Engineer: The site on this DUF1579 domain-containing protein from Cytophagales is mostly strands, with loops alongside, and mixes greasy side chains with polar groups and exposed backbone. How does a helical, 75-residue minibinder cover the greasy parts while satisfying the polar ones?

The target sequence is: MKNALLTLLILTSSLGLKAQSLDEHTFDFWLGKWDLTWAGPNGAIEKGTNHIHTILDGKVIQENFEALTGSQKGFKGISISVYNPNSKAWRQTWMDNQSANINLIGKADRDKKIFQTGEVEINGVKTTSRMAFYNITADSFVWDWEQSNDSGTSWNLVWRINYKRAQD

The starting binder is: VKVELTDEEERVYDKFMFQGMYATAILTGGNPERFARIASEYGVDPMDPTTEEEEAIARQVAQRVVDAVRREAEQ

A model of the two together, with the target as the first chain:
């Protein structure tokens, strides 16, 4: 899916502002317990949780994702993410109960924080995917899973999840 | 809770969501056949070609869903 509206409204040129430095606090906003909602098939609003905390002396972020209702009910995944101060890079590894395993590298893209996969060739086309976190407040953000078939020049939305911090 | 969509909007949204999840399973080394089976339960073929009109519809529907979910969460 190419986002033609975004292309028409956003592809007015931007010069040289895409790359930003990351630091050890880049993903601090992500920590905590989150209630998730997204649009599923047949107009249904589907729900899940993500419980995210630090491990290994506060150095590694562990994510614990679960889809609770609807078409994806029972899907579960984990990730671990770590910042390397020498390379100034974040790295993540994801695994789930459908046997997926993929590594991602952290990036910043203006108002978005990103974890992006390497390229994988699918039917002769080099494909990469990313998660993008944006509209970040203390209690909410939007998370998009996106795919590119042109080495990151344009992105097609696959899954948009609304995060709301859980109230205990 | 359910977002109110026309039949065409619903069909297009479901198609794009399942096609993207199927492709993601391939990219991540996961289980694409599981996602194809689920898509089939909703009448979606992951290999069906996508039109520009369908892309525009999918984008509009995604925004309405986000807005509806946020309103519900604020209540």
């Amino acid at each position: 899916m190419k986002n033609a509206l975004l292309t028409l409204l956003i592809l007015t040129s931007s010069l040289g502002l895409k790359a930003q430095s990351l630091d050890e606090h880049t993903f601090d906003f992500w920590l905590g317990k989150w209630d998730l909602t997204w649009a599923g098939p047949n107009g249904a609003i589907e729900k899940g949780t993500n419980h995210i905390h630090t491990i290994l002396d506060g150095k590694v972020i562990q994510e614990n994702f679960e889809a609770l209702t609807g078409s994806q009910k029972g899907f579960k995944g984990i990730s671990i993410s770590v910042y390397n101060p020498n390379s100034k890079a974040w790295r993540q590894t994801w695994m789930d109960n459908q046997s997926a395993n993929i590594n991602l590298i952290g990036k910043a893209d203006r108002d978005k924080k990103i974890f992006q996969t390497g390229e994988v060739e699918i039917n002769g086309v080099k494909t990469t995917s990313r998660m993008a976190f944006y509209n970040i407040t203390a209690d909410s953000f939007v998370w998009d899973w996106e795919q590119s078939n042109d080495s990151g020049t344009s992105w097609n939305l696959v899954w948009r999840i609304n995060y709301k911090r859980a109230q205990d | 809770v359910k977002v109110e969509l026309t039949d065409e909007e619903e069909r297009v949204y479901d198609k794009f969501m399942f096609q993207g999840m199927y492709a993601t399973a391939i990219l991540t080394g996961g289980n694409p056949e599981r996602f194809a089976r689920i898509a089939s339960e909703y009448g979606v073929d992951p290999m069906d070609p996508t039109t520009e009109e369908e892309e525009a519809i999918a984008r509009q529907v995604a925004q309405r869903v986000v807005d509806a979910v946020r309103r519900e969460a604020e209540q």

Analyst: All the structures and binding effects here are computed, not measured.

Engineer: Is binding gained or reduced with F35Y in the binder?

Analyst: Gained, by prediction, so Y35 is carried forward. In helix 2, phenylalanine grazes target Q72, and tyrosine grazes both Q72 and F75. Binder Q63 gains a hydrogen bond to target R160 while the binder's N-terminus loses contacts. The added hydroxyl may suit a polar neighbor, but these light touches hardly explain the gain.

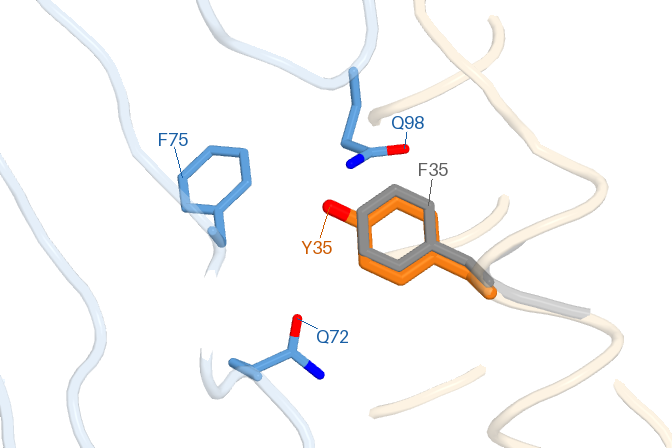
F35Y near target Q72, F75 and Q98, with the old side chain gray, the new one orange and target residues blue. These views use one predicted model apiece and draw its polar contacts as dashes; the text follows the consensus of the predictions, so the two can differ.

Engineer: Does G30M make the binder stick better?

Analyst: No, predicted binding is far worse. This loop glycine lies lightly against target Q98, S99 and A100. The methionine candidate has no reliable pose, so I can only suspect that the turn needs glycine's small size or flexibility.

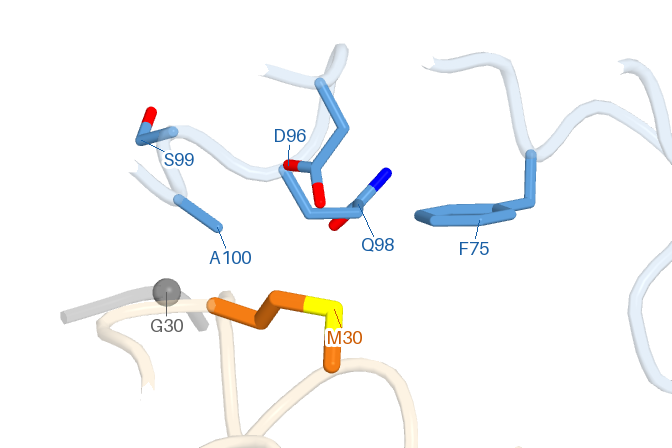
G30M with target Q98, S99 and A100.

Engineer: Does the candidate with T28Q and A62S bind less well than the best design so far?

Analyst: Yes, far less well in the model. In helix 1, Q28 keeps threonine's backbone hydrogen bond to target N101 and its contact with I102. In helix 3, alanine rests against target R160, whereas serine finds no steady partner. Either mutation could be responsible.

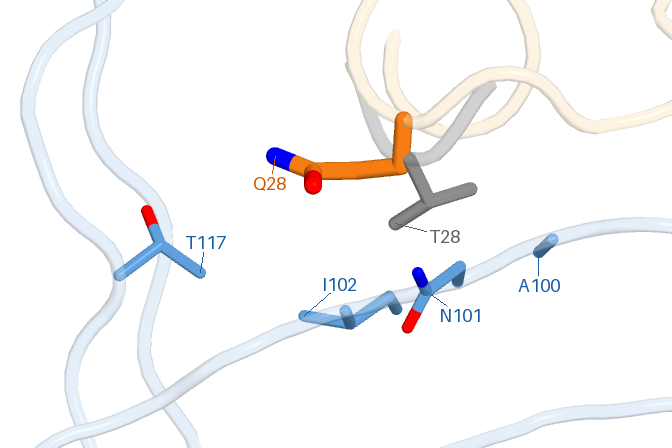
T28Q with target A100, N101 and I102.

Engineer: Is binding gained or reduced with R70I?

Analyst: Reduced, the prediction says. The helix 3 arginine hydrogen-bonds to target S140 and N162. Isoleucine's side chain cannot, and only brushes N162, so a greasy residue may fit this polar spot poorly.

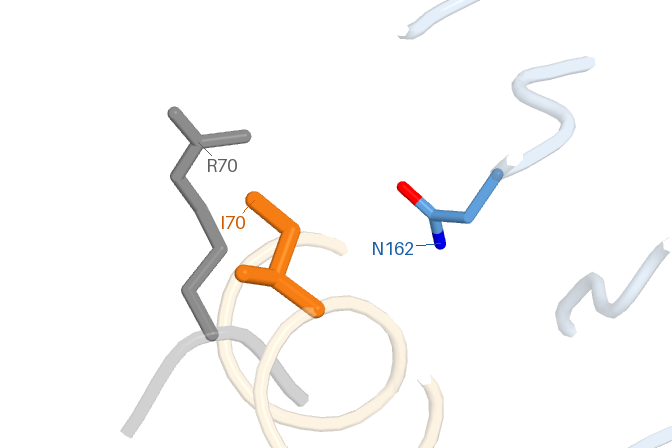
R70I near target N162, with the old binder laid onto the new pose.

Engineer: Would N31D improve the hold?

Analyst: No, it is predicted to weaken it. Both loop residues bond backbone to backbone with target Q98, but aspartate loses asparagine's additional hydrogen bond there. Its side chain cannot donate one, a plausible cause. Binder R34 also loses its bond to target Q72.

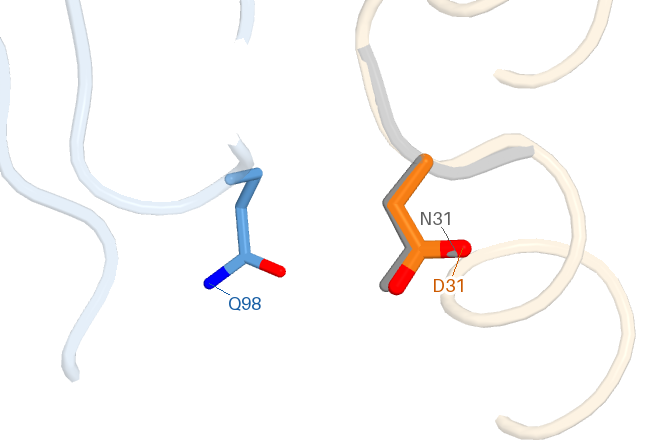
N31D beside target Q98.

Engineer: Does the L27I candidate bind less well?

Analyst: Yes, its computed binding is weaker. In helix 1, leucine lies across target T117, T127, T128 and S129. Isoleucine keeps only T127 of these and meets I122 and Q147 instead. The two are equally large, so shape probably matters.

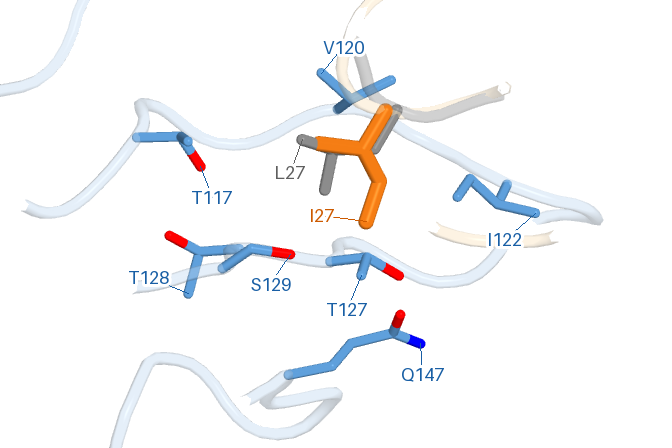
L27I among target T117, I122, T127, S129 and Q147.

Engineer: Is binding gained or reduced with M17H and F18Y together?

Analyst: Gained in the prediction, and both join Y35 in the best design so far. In helix 1, methionine leans on target G40 and P41; histidine instead hydrogen-bonds to Q72 and the V158 backbone and sits against W159. Y18 keeps phenylalanine's contact with target P41 and adds a hydrogen bond to S71. Both rings offer packing plus polar bonding, though this candidate cannot divide the credit.

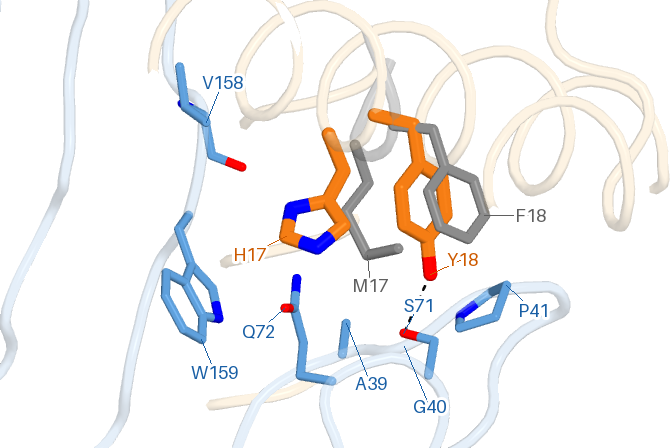
M17H and F18Y with target P41, S71, Q72, V158 and W159.

Engineer: Do M21F and R70E make it stick better?

Analyst: No, predicted binding stays roughly where it was, and neither is kept. In helix 1, F21 retains methionine's contacts with target V158 and W159 and adds Q72, while binder H17 and R34 lose their bonds to Q72. E70 gives up arginine's hydrogen bonds to target N162 and the F141 backbone. The effects may offset, or those bonds may be dispensable here.

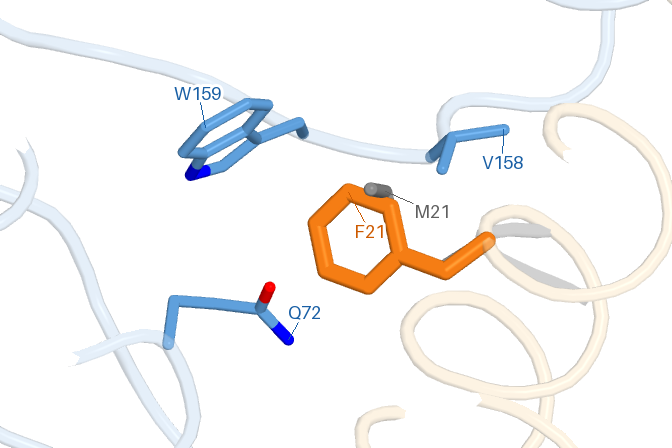
M21F beside target Q72, V158 and W159.

Engineer: Does V66N bind less well than the best design so far?

Analyst: Yes, far less well by prediction. This helix 3 valine nestles against target R160 and N162; asparagine holds only R160. Even beside polar residues, a compact nonpolar group may fit best, since arginine has a greasy stem.

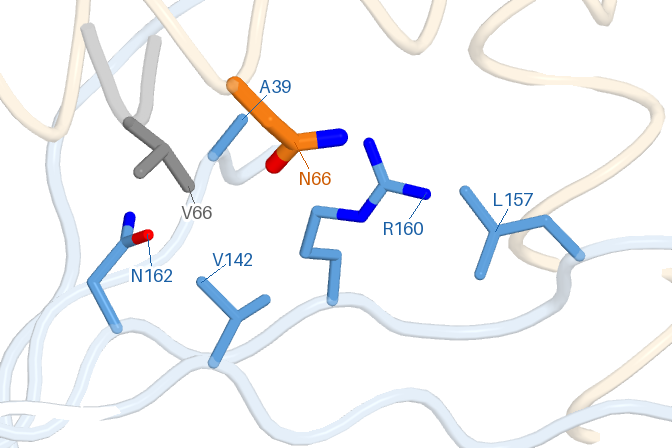
V66N with target R160 and N162.

Engineer: Is binding gained or reduced with T28L and V69A?

Analyst: Sharply reduced, as modelled. L28 keeps threonine's contacts with target A100, N101 and I102, and A69 in helix 3 still meets target T37 and I45, as valine does. Binder L27 loses target I102, and binder R70 its bond to target F141. With both mutated positions keeping their partners, the cause is unclear.

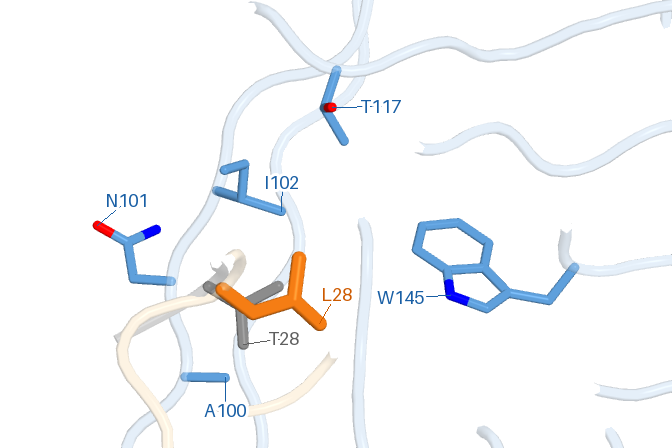
T28L with target A100, N101 and I102.

Engineer: Does V66Q strengthen binding?

Analyst: No, the predicted loss is large. Glutamine stays against target R160 and trades valine's packing on N162 for a hydrogen bond, but binder E55 and R59 lose target L157. Both amides fare badly here, which suggests that compact nonpolar packing is worth more than that bond.

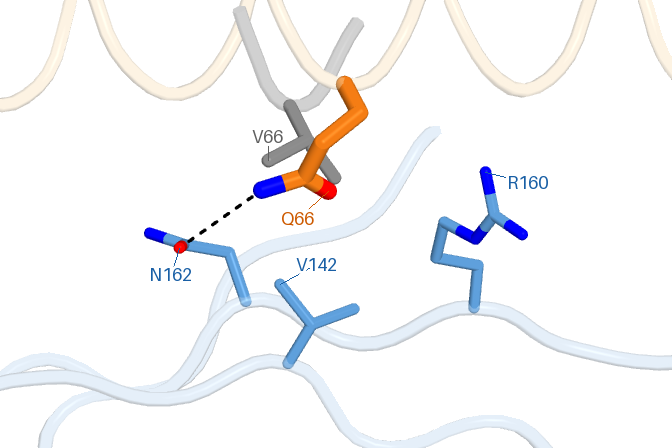
V66Q with target R160 and N162.

Engineer: Does the H17L candidate bind less well?

Analyst: Yes, it is expected to bind far less well. Leucine forfeits histidine's hydrogen bonds to target Q72 and V158 and merely skims A39, P41, V158 and W159. Y18 is still present, so histidine matters in its own right, probably through its polar ring.

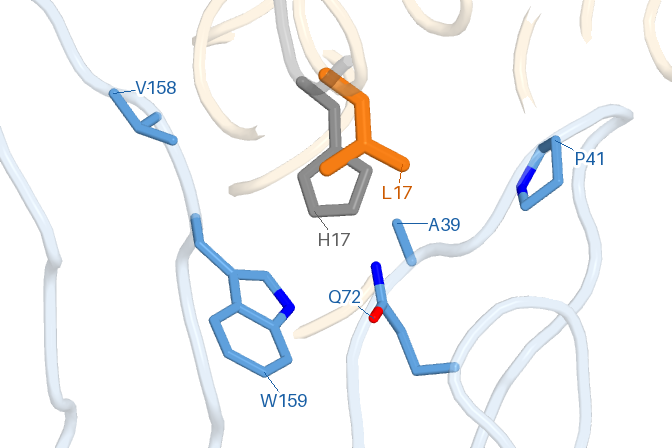
H17L among target A39, P41, Q72, V158 and W159.

Engineer: Is binding gained or reduced with L27H?

Analyst: Greatly reduced, by prediction. Histidine keeps target V120, T127 and T128 and hydrogen-bonds to T117, but loses leucine's packing on T117 and I102. A flat polar ring seems a poor substitute on this partly greasy patch.

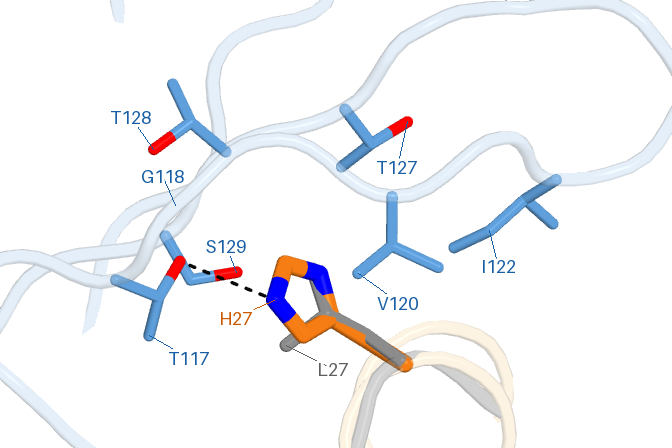
L27H among target T117, V120, T127 and T128.

Engineer: Does A23E help it stick?

Analyst: No, modelled binding is worse. The helix 1 alanine lightly touches target I122 and Q147, and glutamate adds a hydrogen bond to Q147. The contacts don't explain the loss, though stripping water from a charge near I122 could be costly.

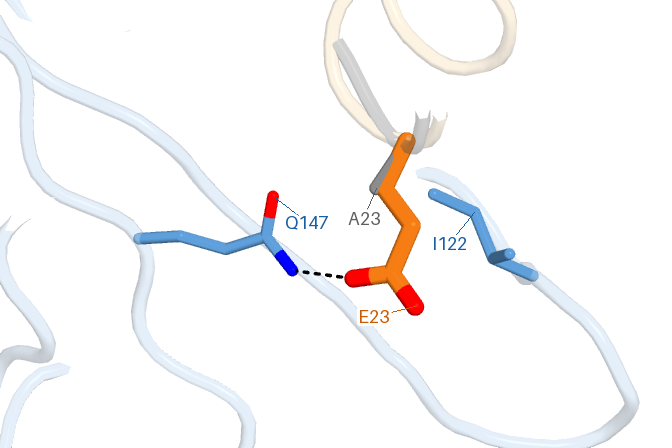
A23E near target I122 and Q147.

Engineer: Does the A62G candidate bind less well?

Analyst: Yes, predicted binding falls. Without alanine's methyl group, the position scarcely reaches target R160. Serine also loses that packing, so the methyl probably matters, and glycine may loosen helix 3 besides.

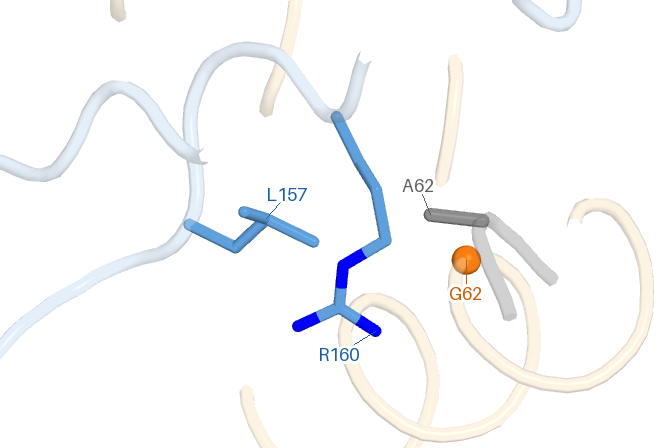
A62G near target L157 and R160.

Engineer: Is binding gained or reduced with L27V and T28L?

Analyst: Much reduced, the model says. The shorter V27 keeps target T117, V120 and T127 but loses I102 and T128. L28 adds target W145 to threonine's contacts. Valine's reach may be the problem, but both L28 candidates fare badly, so neither mutation can be singled out.

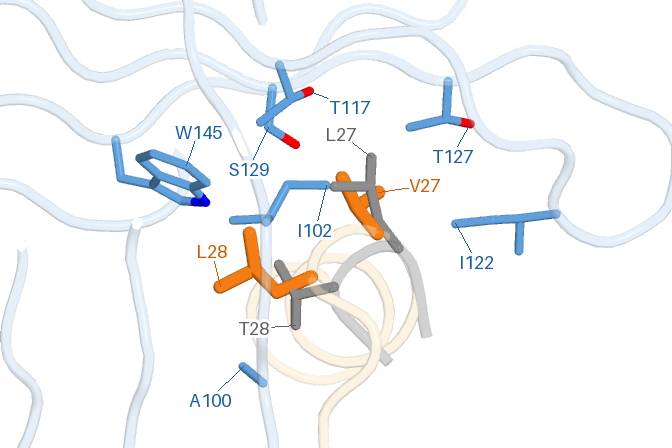
L27V and T28L with target A100, I102, T117, T127 and W145.

Engineer: Does R34A make it bind better?

Analyst: No, it is predicted to bind worse. The helix 2 arginine hydrogen-bonds to the backbone of target Q72 and lies against Q98. Alanine just grazes Q98, apparently too short to link the two loops.

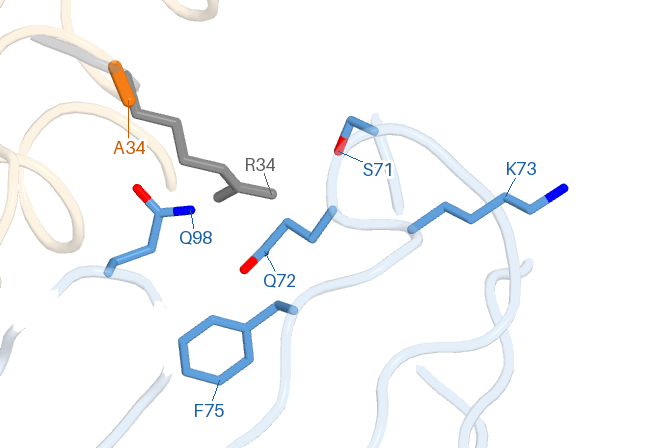
R34A with target Q72 and Q98.

Engineer: Which design comes out best overall?

Analyst: The one carrying F35Y, M17H and F18Y. Its predicted binding is far better than the starting binder's, and its modelled interface is confident.

Its sequence is: VKVELTDEEERVYDKFHYQGMYATAILTGGNPERYARIASEYGVDPMDPTTEEEEAIARQVAQRVVDAVRREAEQ

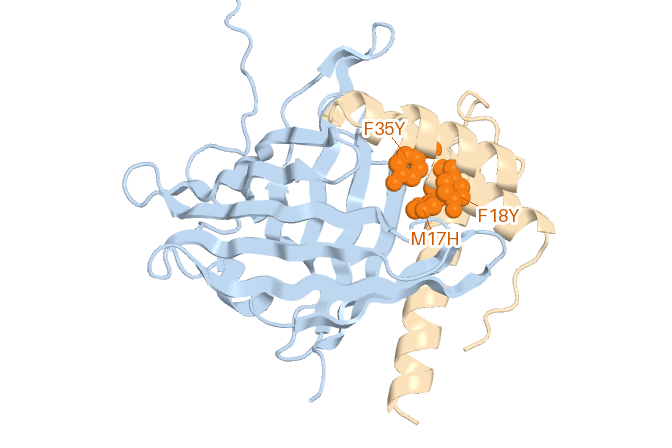
The final complex, with the target pale blue, the binder pale orange and side chains that differ from the start as orange spheres.

Engineer: So what does this target want from a binder?

Analyst: The predictions favor polar rings around target Q72: binder H17 bridging to the target's V158 backbone, Y18 reaching target S71, and Y35, which hydrogen-bonds to Q72 in the final model. They favor binder N31 and R34 against target Q98, and R70 over isoleucine near target N162, though glutamate is tolerated there alongside F21.

Elsewhere they favor closely fitted nonpolar side chains: binder L27 across the target's T117 and T127 patch, and A62 and V66 against target R160. Binder G30 and A23 are best left small. Binder T28 and V69 are sensible to keep, though neither is changed alone. Above all, avoid trading snug packing for a polar group: at binder positions 27 and 66, a new hydrogen bond comes with far weaker predicted binding.